# Nanobody recognition of a DUF6894 domain: residue-by-residue notes

The site poses a mixed chemical problem. Glutamates and aspartates crowd its helices and loops, so it attracts positive charge, yet between them lies a greasy patch that offers no charge to pair with. A binder has to serve both, and one arginine in the site complicates any plan built on positive charge alone. The target is a DUF6894 domain-containing protein from Microvirga, and the binder is a nanobody. Every structure and every outcome here is computed; nobody has made or tested these proteins, so whether any of them really binds is unknown.

Target sequence: MPRFFFDIHDDEEFTPDREGLDLDGLEAAKAEAKKALPDIVKEEMPVGSRRDFTVDVKDAAGQIVWRVTLSLVVESPSQGSTANT

Starting nanobody: QVQLQESGGGLVQPGGSLTLSCAASGYDDDISKSGWFRQAPGKENEGVAAIRIKSGSTTYADSVKGRFTISRDNAKDTVYLRMNSLKPEDTAIYYCASRPKLHIRNVKWKYWGQGTQVTVSS

Computed backbone of the complex, before any changes:
């Protein structure tokens, strides 16, 4: 089974994966990253109006084969217009 | 293998202040973040504040921002939550927690204290 490495980025920290996982191929590696990102966001506390979490999936040669990003955006929808004019 | 012990909870009037302490014993070089969570009766556990061990960068829930301050002792054994302008809705059991550096199969806050009660009431 090929081995893949999962580097994790958020806005403030980079966590390189030195262990890797043996998986059945590119789609299994993508599925691992897609599965983990919601859990990472759930375990982080909300801050600011935008946070990006990215997993870079690398093969054994160090090539990035997938980049998966989940973004949290919090916006205030109204800034000062009044609807009764 | 880290054990966490909270202290400093109690009964306080609205507008009052408390400081919670979280003493860590044992050691794990992989700890990347410490934080405080709270659970009010009938509610889900929610994150309150966190501090990154390396950078000292802090995050806060919107409901406590500007009122609560997380800090860490220089000796790195104790994390504090200073709570000012306390409101009845801050009433909860407060838990200290620690998280290892993230891994694709291990993203959870791993170590938890037993909790300390904070009650804000007249």
């Amino acid at each position: 089974m090929p081995r893949f490495f999962f580097d994790i980025h958020d806005d403030e920290e980079f966590t390189p994966d030195r262990e890797g996982l043996d998986l059945d191929g590119l789609e299994a590696a993508k599925a691992e990253a897609k599965k983990a990102l919601p859990d990472i966001v759930k375990e982080e506390m909300p801050v600011g109006s935008r946070r990006d979490f990215t997993v870079d999936v690398k093969d054994a040669a160090g090539q990035i084969v997938w980049r998966v990003t989940l973004s949290l955006v919090v916006e205030s929808p109204s800034q000062g217009s009044t609807a009764n004019t | 293998q880290v054990q966490l012990q909270e202290s400093g909870g109690g009964l306080v009037q609205p507008g009052g202040s408390l400081t919670l302490s979280c003493a860590a014993s044992g050691y794990d070089d992989d700890i990347s973040k410490s934080g405080w969570f709270r659970q009010a009766p009938g509610k889900e556990n929610e994150g309150v504040a966190a501090i990154r061990i390396k950078s000292g960068s802090t995050t806060y829930a919107d409901s406590v921002k500007g009122r609560f301050t997380i800090s860490r002792d220089n000796a790195k054994d104790t994390v504090y939550l200073r709570m000012n302008s306390l409101k009845p809705e801050d009433t909860a059991i407060y838990y200290c927690a620690s998280r290892p550096k993230l891994h694709i199969r291990n993203v959870k806050w791993k170590y938890w204290g037993q909790g300390t009660q904070v009650t804000v009431s007249s």

Numbering runs sequentially along each chain, not by an antibody scheme. In the starting model, binder K33 (CDR1) and R99 (CDR3) form salt bridges with target E44, while R52 (CDR2) pairs with D10, E12 and E13 but sits near the like-charged R51. In CDR3, L102 touches I8, I104 reaches F6, L21, A36 and V55, R105 pairs with E32, and K108 pairs with E43.

1. S57P+T59L+I104L: predicted binding deteriorates sharply versus the best design so far, here the starting design. None of the three is kept. S57 and T59 sit in CDR2, where S57 hydrogen-bonds to target E12 and T59 grazes M45 and V47; I104 is the CDR3 residue in the greasy patch. The model places none of the new side chains with confidence, so the contacts cannot say which replacement does the harm.

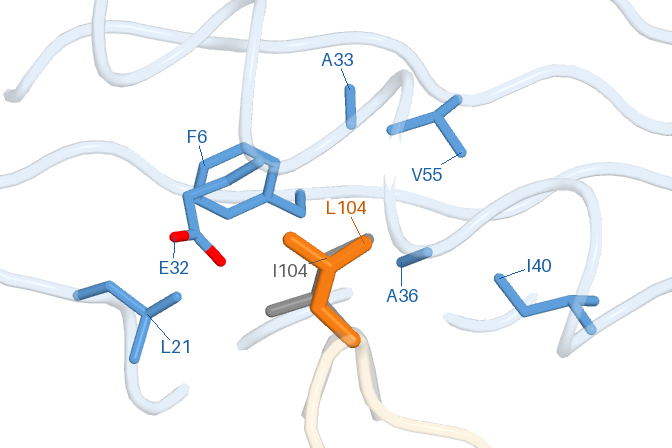
The I104L replacement, with the old side chain in gray, the new one in orange and target residues including F6, L21, A36 and V55 in blue. Each close-up shows one of several predicted models, with close polar atoms joined by dashes; a bond that most other predictions lack is treated as absent in the text.

2. Mutant R52Y+L102W+I104V; target binding is predicted to be enhanced, and all three replacements are carried forward. In CDR2, Y52 gives up the salt bridges of R52 but hydrogen-bonds to target D10 and R51 and lies against E12 and E13. In CDR3, W102 extends the I8 contact of L102 to H9, D10, E13, I40, E44 and F53, while V104 keeps F6 and touches E32. The large aromatic surface of W102 probably suits this mixed patch, but the three changes arrive together and share the credit.

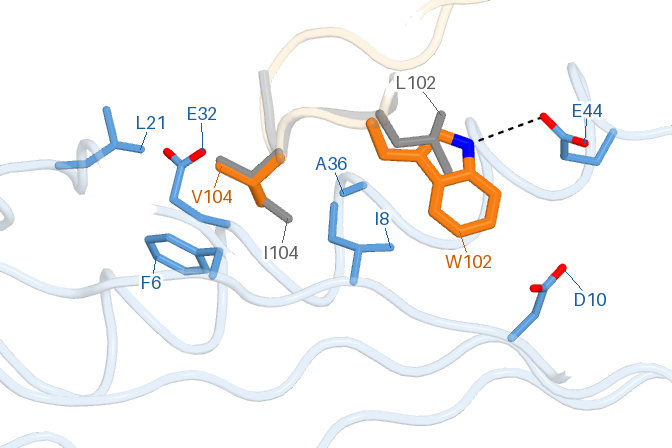
The L102W and I104V replacements near target residues F6, I8, D10, L21, E32, A36 and E44.

3. The P100N variant's predicted affinity probably stays level with the best design so far, and P100 is retained. This CDR3 position has no steady contact with the target, either as proline or as asparagine. The swap to a polar side chain therefore probably matters little because it happens away from the interface.

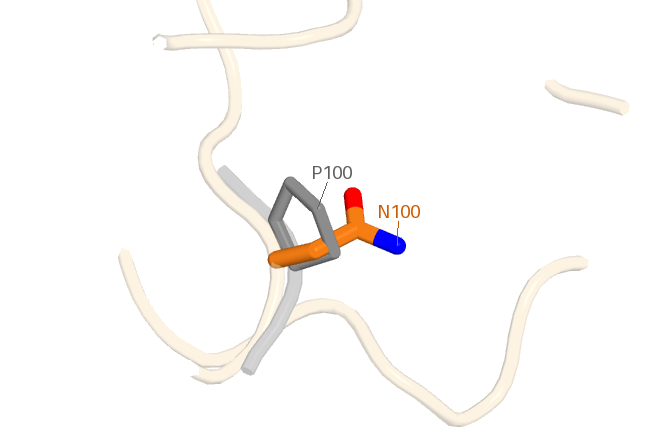
The P100N replacement in CDR3, with no target residue close enough to be drawn.

4. K33N+P100A+W102V: predicted binding deteriorates greatly versus the best design so far, which stays unchanged. N33 loses the salt bridge that K33 makes with target E44, and V102 keeps only I8 from the broad contact of W102. Binder S32 and R99 also lose their links to E13. Position 100 touches nothing before or after. The loss of charge and of aromatic surface are both plausible causes, and this variant cannot separate them.

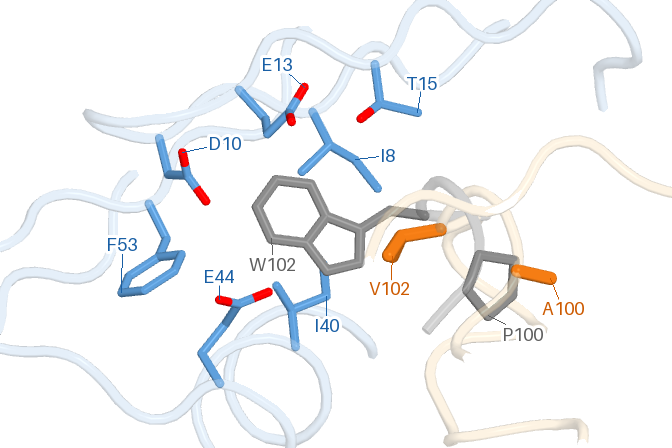
The P100A and W102V replacements near target residues I8, D10, E13, I40, E44 and F53.

5. Mutant W102L+H103T+R105G; target binding is predicted to be severely diminished, and the replacements are dropped. All three lie in CDR3. Before the change, W102 spans the mixed patch, H103 grazes target I8 and E19, and R105 pairs with E32 while resting on L21. None of the new residues is placed confidently. Glycine certainly cannot supply the charge of R105, but how the blame divides is unresolved.

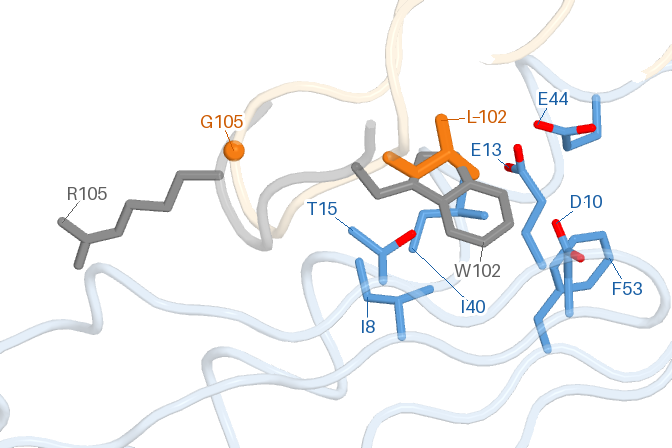
The W102L and R105G replacements near target residues I8, D10, E13, I40, E44 and F53.

6. The Y52W variant's predicted affinity probably rises above the best design so far, and W52 is carried forward. Y52 in CDR2 hydrogen-bonds to target D10 and R51; W52 gives up both but hydrogen-bonds to E13, and it still lies against E12 and E13. The larger aromatic side chain probably suits this acidic edge better, even with fewer polar partners. As the only change, it earns the gain by itself.

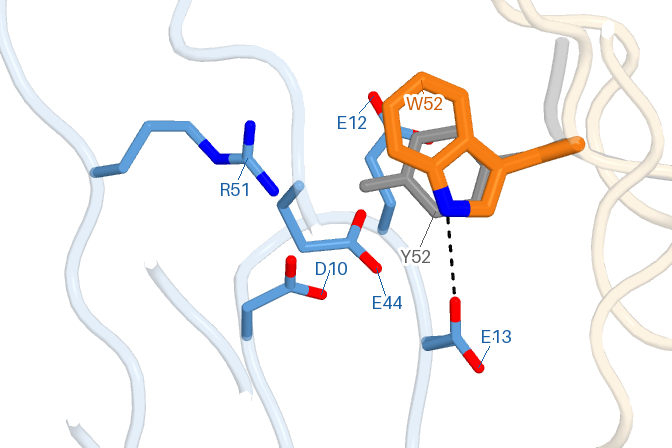
The Y52W replacement near target residues D10, E12, E13, E44 and R51.

7. W102Y: predicted binding deteriorates greatly versus the best design so far, so W102 stays. Tyrosine is aromatic too, and it hydrogen-bonds to target D10 and E44 while touching I8, E13 and I40. What goes missing is the contact with H9 and F53. The smaller ring probably covers less of the patch, though the size of the drop is more than these contacts explain.

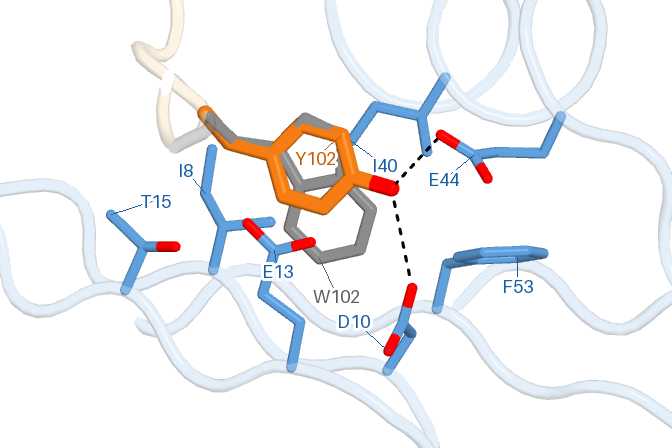
The W102Y replacement near target residues I8, D10, E13, I40, E44 and F53.

8. Mutant V107I; target binding is predicted to be diminished, and V107 is kept. This CDR3 residue lies against target D39 and I40. Isoleucine holds both and adds E43, so the contact list looks slightly richer while the outcome is poorer. The contacts do not explain the result.

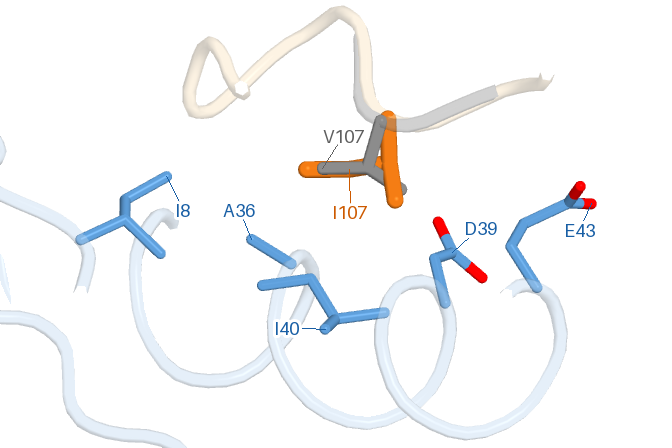
The V107I replacement near target residues I8, A36, D39, I40 and E43.

9. The K33T+K101R+R105H variant's predicted affinity probably sinks far below the best design so far, and nothing is carried forward. K33 (CDR1) pairs with target E44, K101 (CDR3) touches T15, and R105 (CDR3) pairs with E32 and rests on L21. The new side chains have no reliable placement. Threonine is uncharged, so the pairing with E44 cannot survive, but the other two changes may contribute as well.

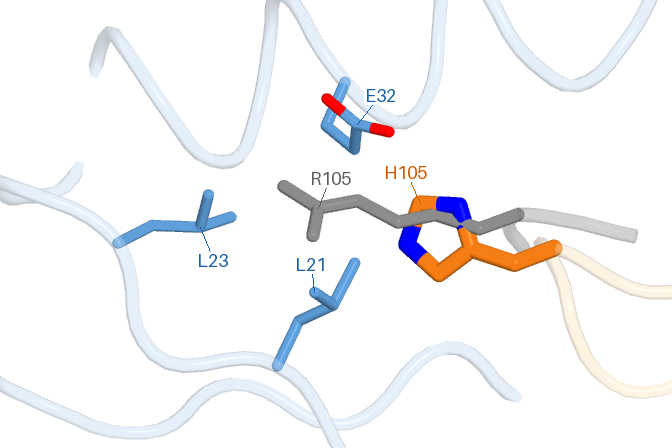
The R105H replacement near target residues L21, L23 and E32.

10. S55K+W102F+V107Y: predicted binding deteriorates greatly versus the best design so far, which remains in place. K55 in CDR2 finds no steady partner despite the acidic surroundings. F102 keeps target I8, I40 and E44 but loses H9, D10, E13 and F53, while Y107 gains a hydrogen bond to D39. The whole binding pose shifts, and W109 leaves E43. With so much moving at once, no single replacement can be blamed.

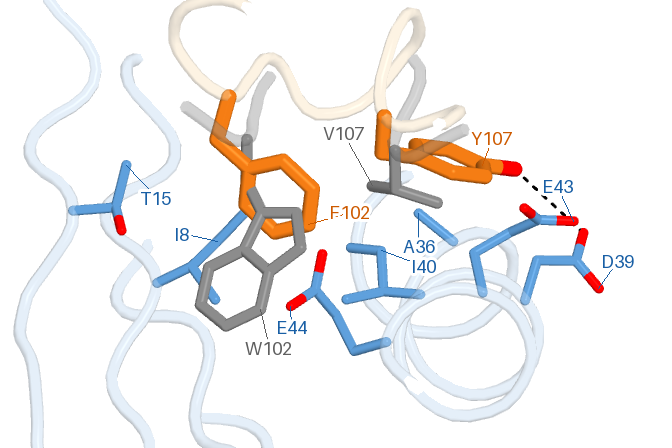
The W102F and V107Y replacements near target residues I8, T15, A36, D39, I40, E43 and E44.

11. Mutant K108W; target binding is predicted to be diminished, and K108 is retained. This lysine, near the end of CDR3, forms a salt bridge with target E43. Tryptophan still touches E43 and adds D39, but it carries no positive charge. Losing the charge pairing probably costs more than the extra aromatic surface returns.

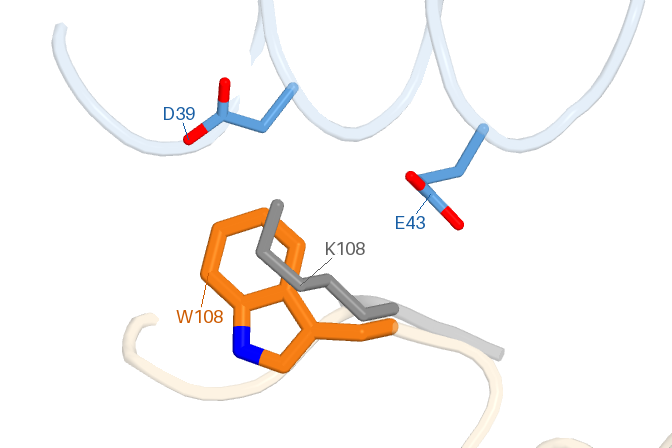
The K108W replacement near target residues D39 and E43.

12. The K33S variant's predicted affinity probably sinks far below the best design so far, so K33 stays. Serine is short and uncharged, and it makes no steady contact where K33 pairs with target E44. W52 also loses its hydrogen bond to E13, while binder F37 and A50 come to rest on M45. Since this is a lone replacement, the drop points to K33 itself, probably through its positive charge.

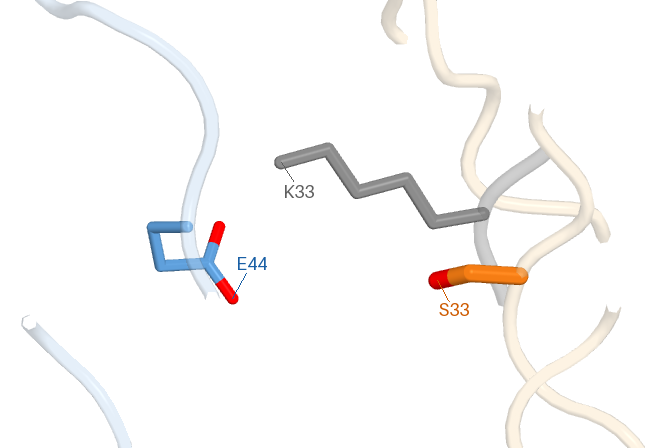
The K33S replacement near target residue E44.

13. W52R+W102L+H103T: predicted binding deteriorates greatly versus the best design so far, and all three are set aside. W52 contacts target E12 and E13, W102 covers the mixed patch, and H103 only grazes I8 and E19. The replacements have no trustworthy positions in the model. This variant therefore cannot show whether arginine at 52 is harmful in its own right.

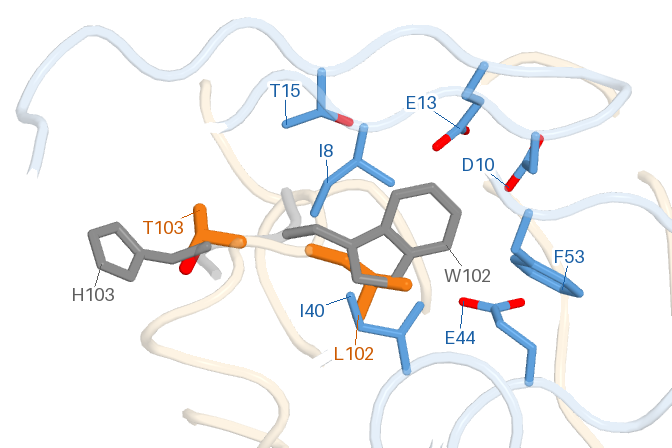
The W102L and H103T replacements near target residues I8, D10, E13, I40, E44 and F53.

14. Mutant W102L; target binding is predicted to be diminished, and W102 is kept. Alone this time, leucine retains only target I8 from the tryptophan's wide contact. W52 loses its hydrogen bond to E13, and K108 no longer lies against E43. The smaller, non-aromatic side chain probably leaves much of the patch uncovered. The contacts do not show why leucine fares less badly here than tyrosine.

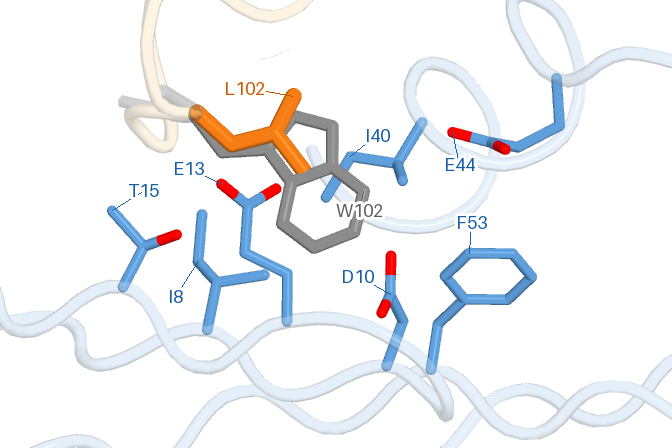
The W102L replacement near target residues I8, D10, E13, I40, E44 and F53.

15. The R105P variant's predicted affinity probably sinks far below the best design so far, and R105 remains. The arginine pairs with target E32 and rests on L21; proline comes only marginally close to either. W102 also loses its contact with H9. The missing positive charge opposite E32 is the likeliest reason.

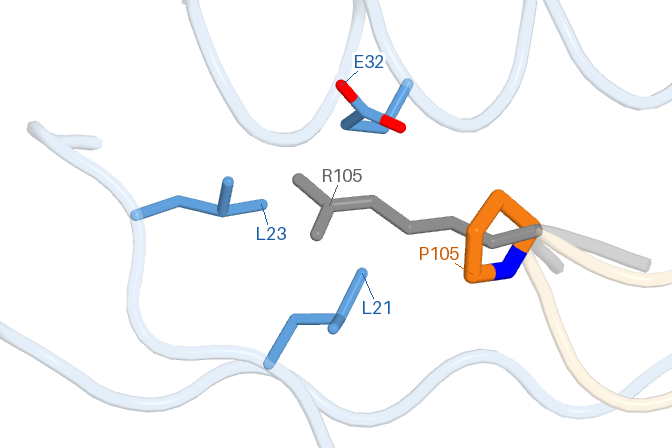
The R105P replacement near target residues L21, L23 and E32.

16. V104P: predicted binding deteriorates greatly versus the best design so far, so V104 stays. Valine touches target F6 and E32 from the middle of CDR3. Proline has no dependable position in the model, so the contacts show that this position is sensitive without showing why.

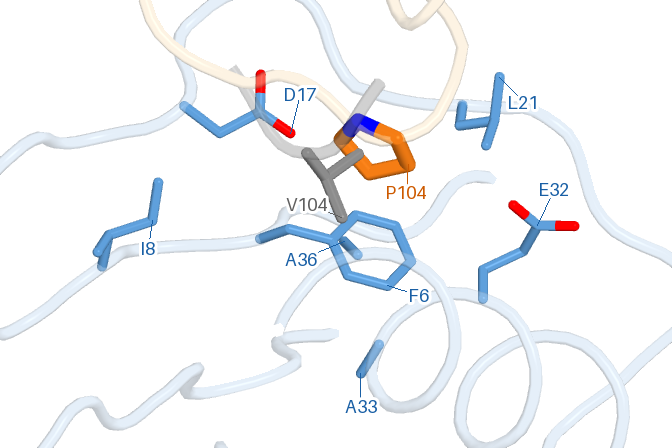
The V104P replacement near target residues F6, I8, L21, E32, A33 and A36.

17. Mutant A50P+R99L+K108R; target binding is predicted to be severely diminished, and none of the three is kept. A50 (CDR2) lies at the margin near target M45, R99 pairs with E13 and E44, and K108 pairs with E43. Leucine cannot replace the charge of R99, whereas arginine preserves that of K108. The new residues are not confidently placed, so the separate effects stay unknown.

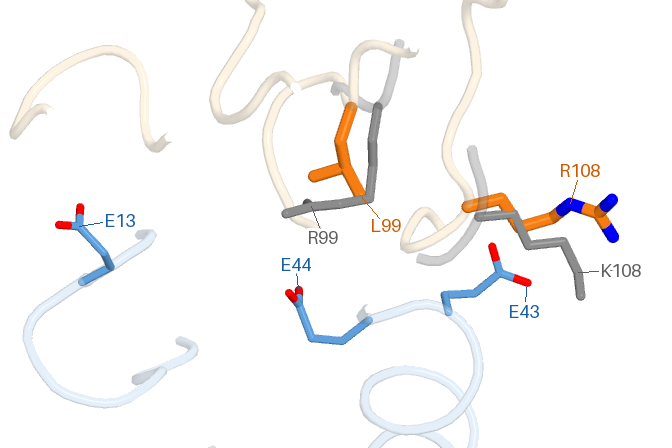
The R99L and K108R replacements near target residues E13, E43 and E44.

18. The W102L+N106A+V107I variant's predicted affinity probably sinks far below the best design so far, which stands unchanged. L102 again keeps only target I8, I107 touches A36, D39, I40 and E43, and position 106 has no steady contact in either form. W102L and V107I each lower predicted binding alone, so their costs probably combine, although N106A is never tried by itself.

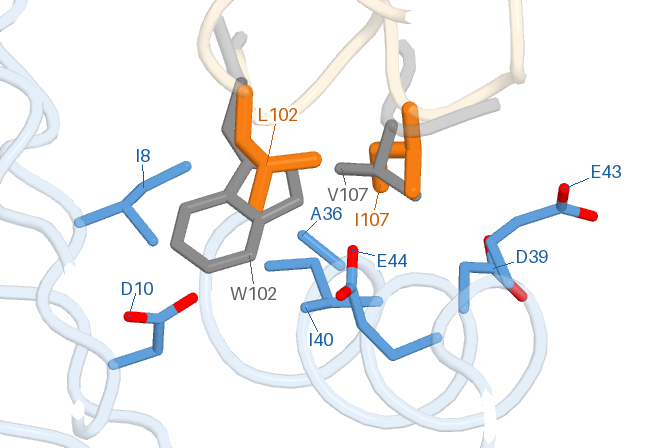
The W102L and V107I replacements near target residues I8, D10, A36, D39, I40, E43 and E44.

The overall best is the design from paragraph 6, which differs from the start by R52W+L102W+I104V. It is predicted to bind better than the start, through an interface modelled with moderate confidence.

Final nanobody: QVQLQESGGGLVQPGGSLTLSCAASGYDDDISKSGWFRQAPGKENEGVAAIWIKSGSTTYADSVKGRFTISRDNAKDTVYLRMNSLKPEDTAIYYCASRPKWHVRNVKWKYWGQGTQVTVSS

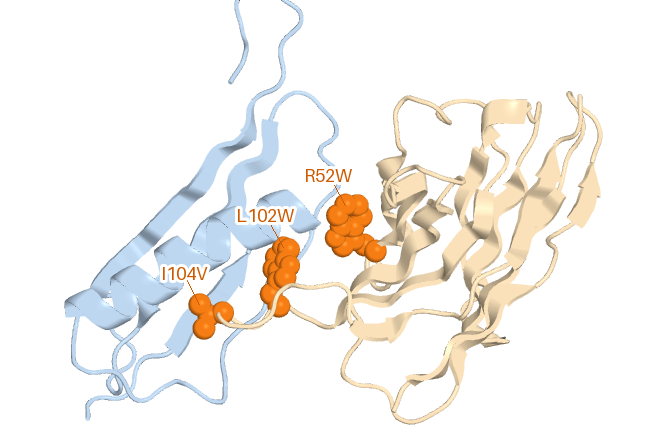
The whole final complex, with the target in pale blue, the binder in pale orange and the side chains that differ from the start as orange spheres.

**What this target wants from a binder**

The predictions favor a broad aromatic side chain at the center and positive charges around it. Position 102 wants tryptophan: leucine and tyrosine each do worse alone, and phenylalanine and valine appear only in losing combinations. Position 52 favors tryptophan over tyrosine beside E12 and E13; arginine there is never compared in isolation.

Lysine at 33, facing E44, and arginine at 105, facing E32, look hard to replace. Lysine at 108 is favored over tryptophan opposite E43, while arginine there is tested only alongside other changes. R99 probably helps through E13 and E44, but no variant isolates it.

Valine suits 107 better than isoleucine, so more contact is not automatically better. At 104, proline is best avoided; the preference for valine over isoleucine remains unproven, since that change came with two others. Position 100 tolerates asparagine and seems to offer little leverage. Above all, the predictions advise against trading away a charge that faces a target glutamate, or shrinking the tryptophan at 102.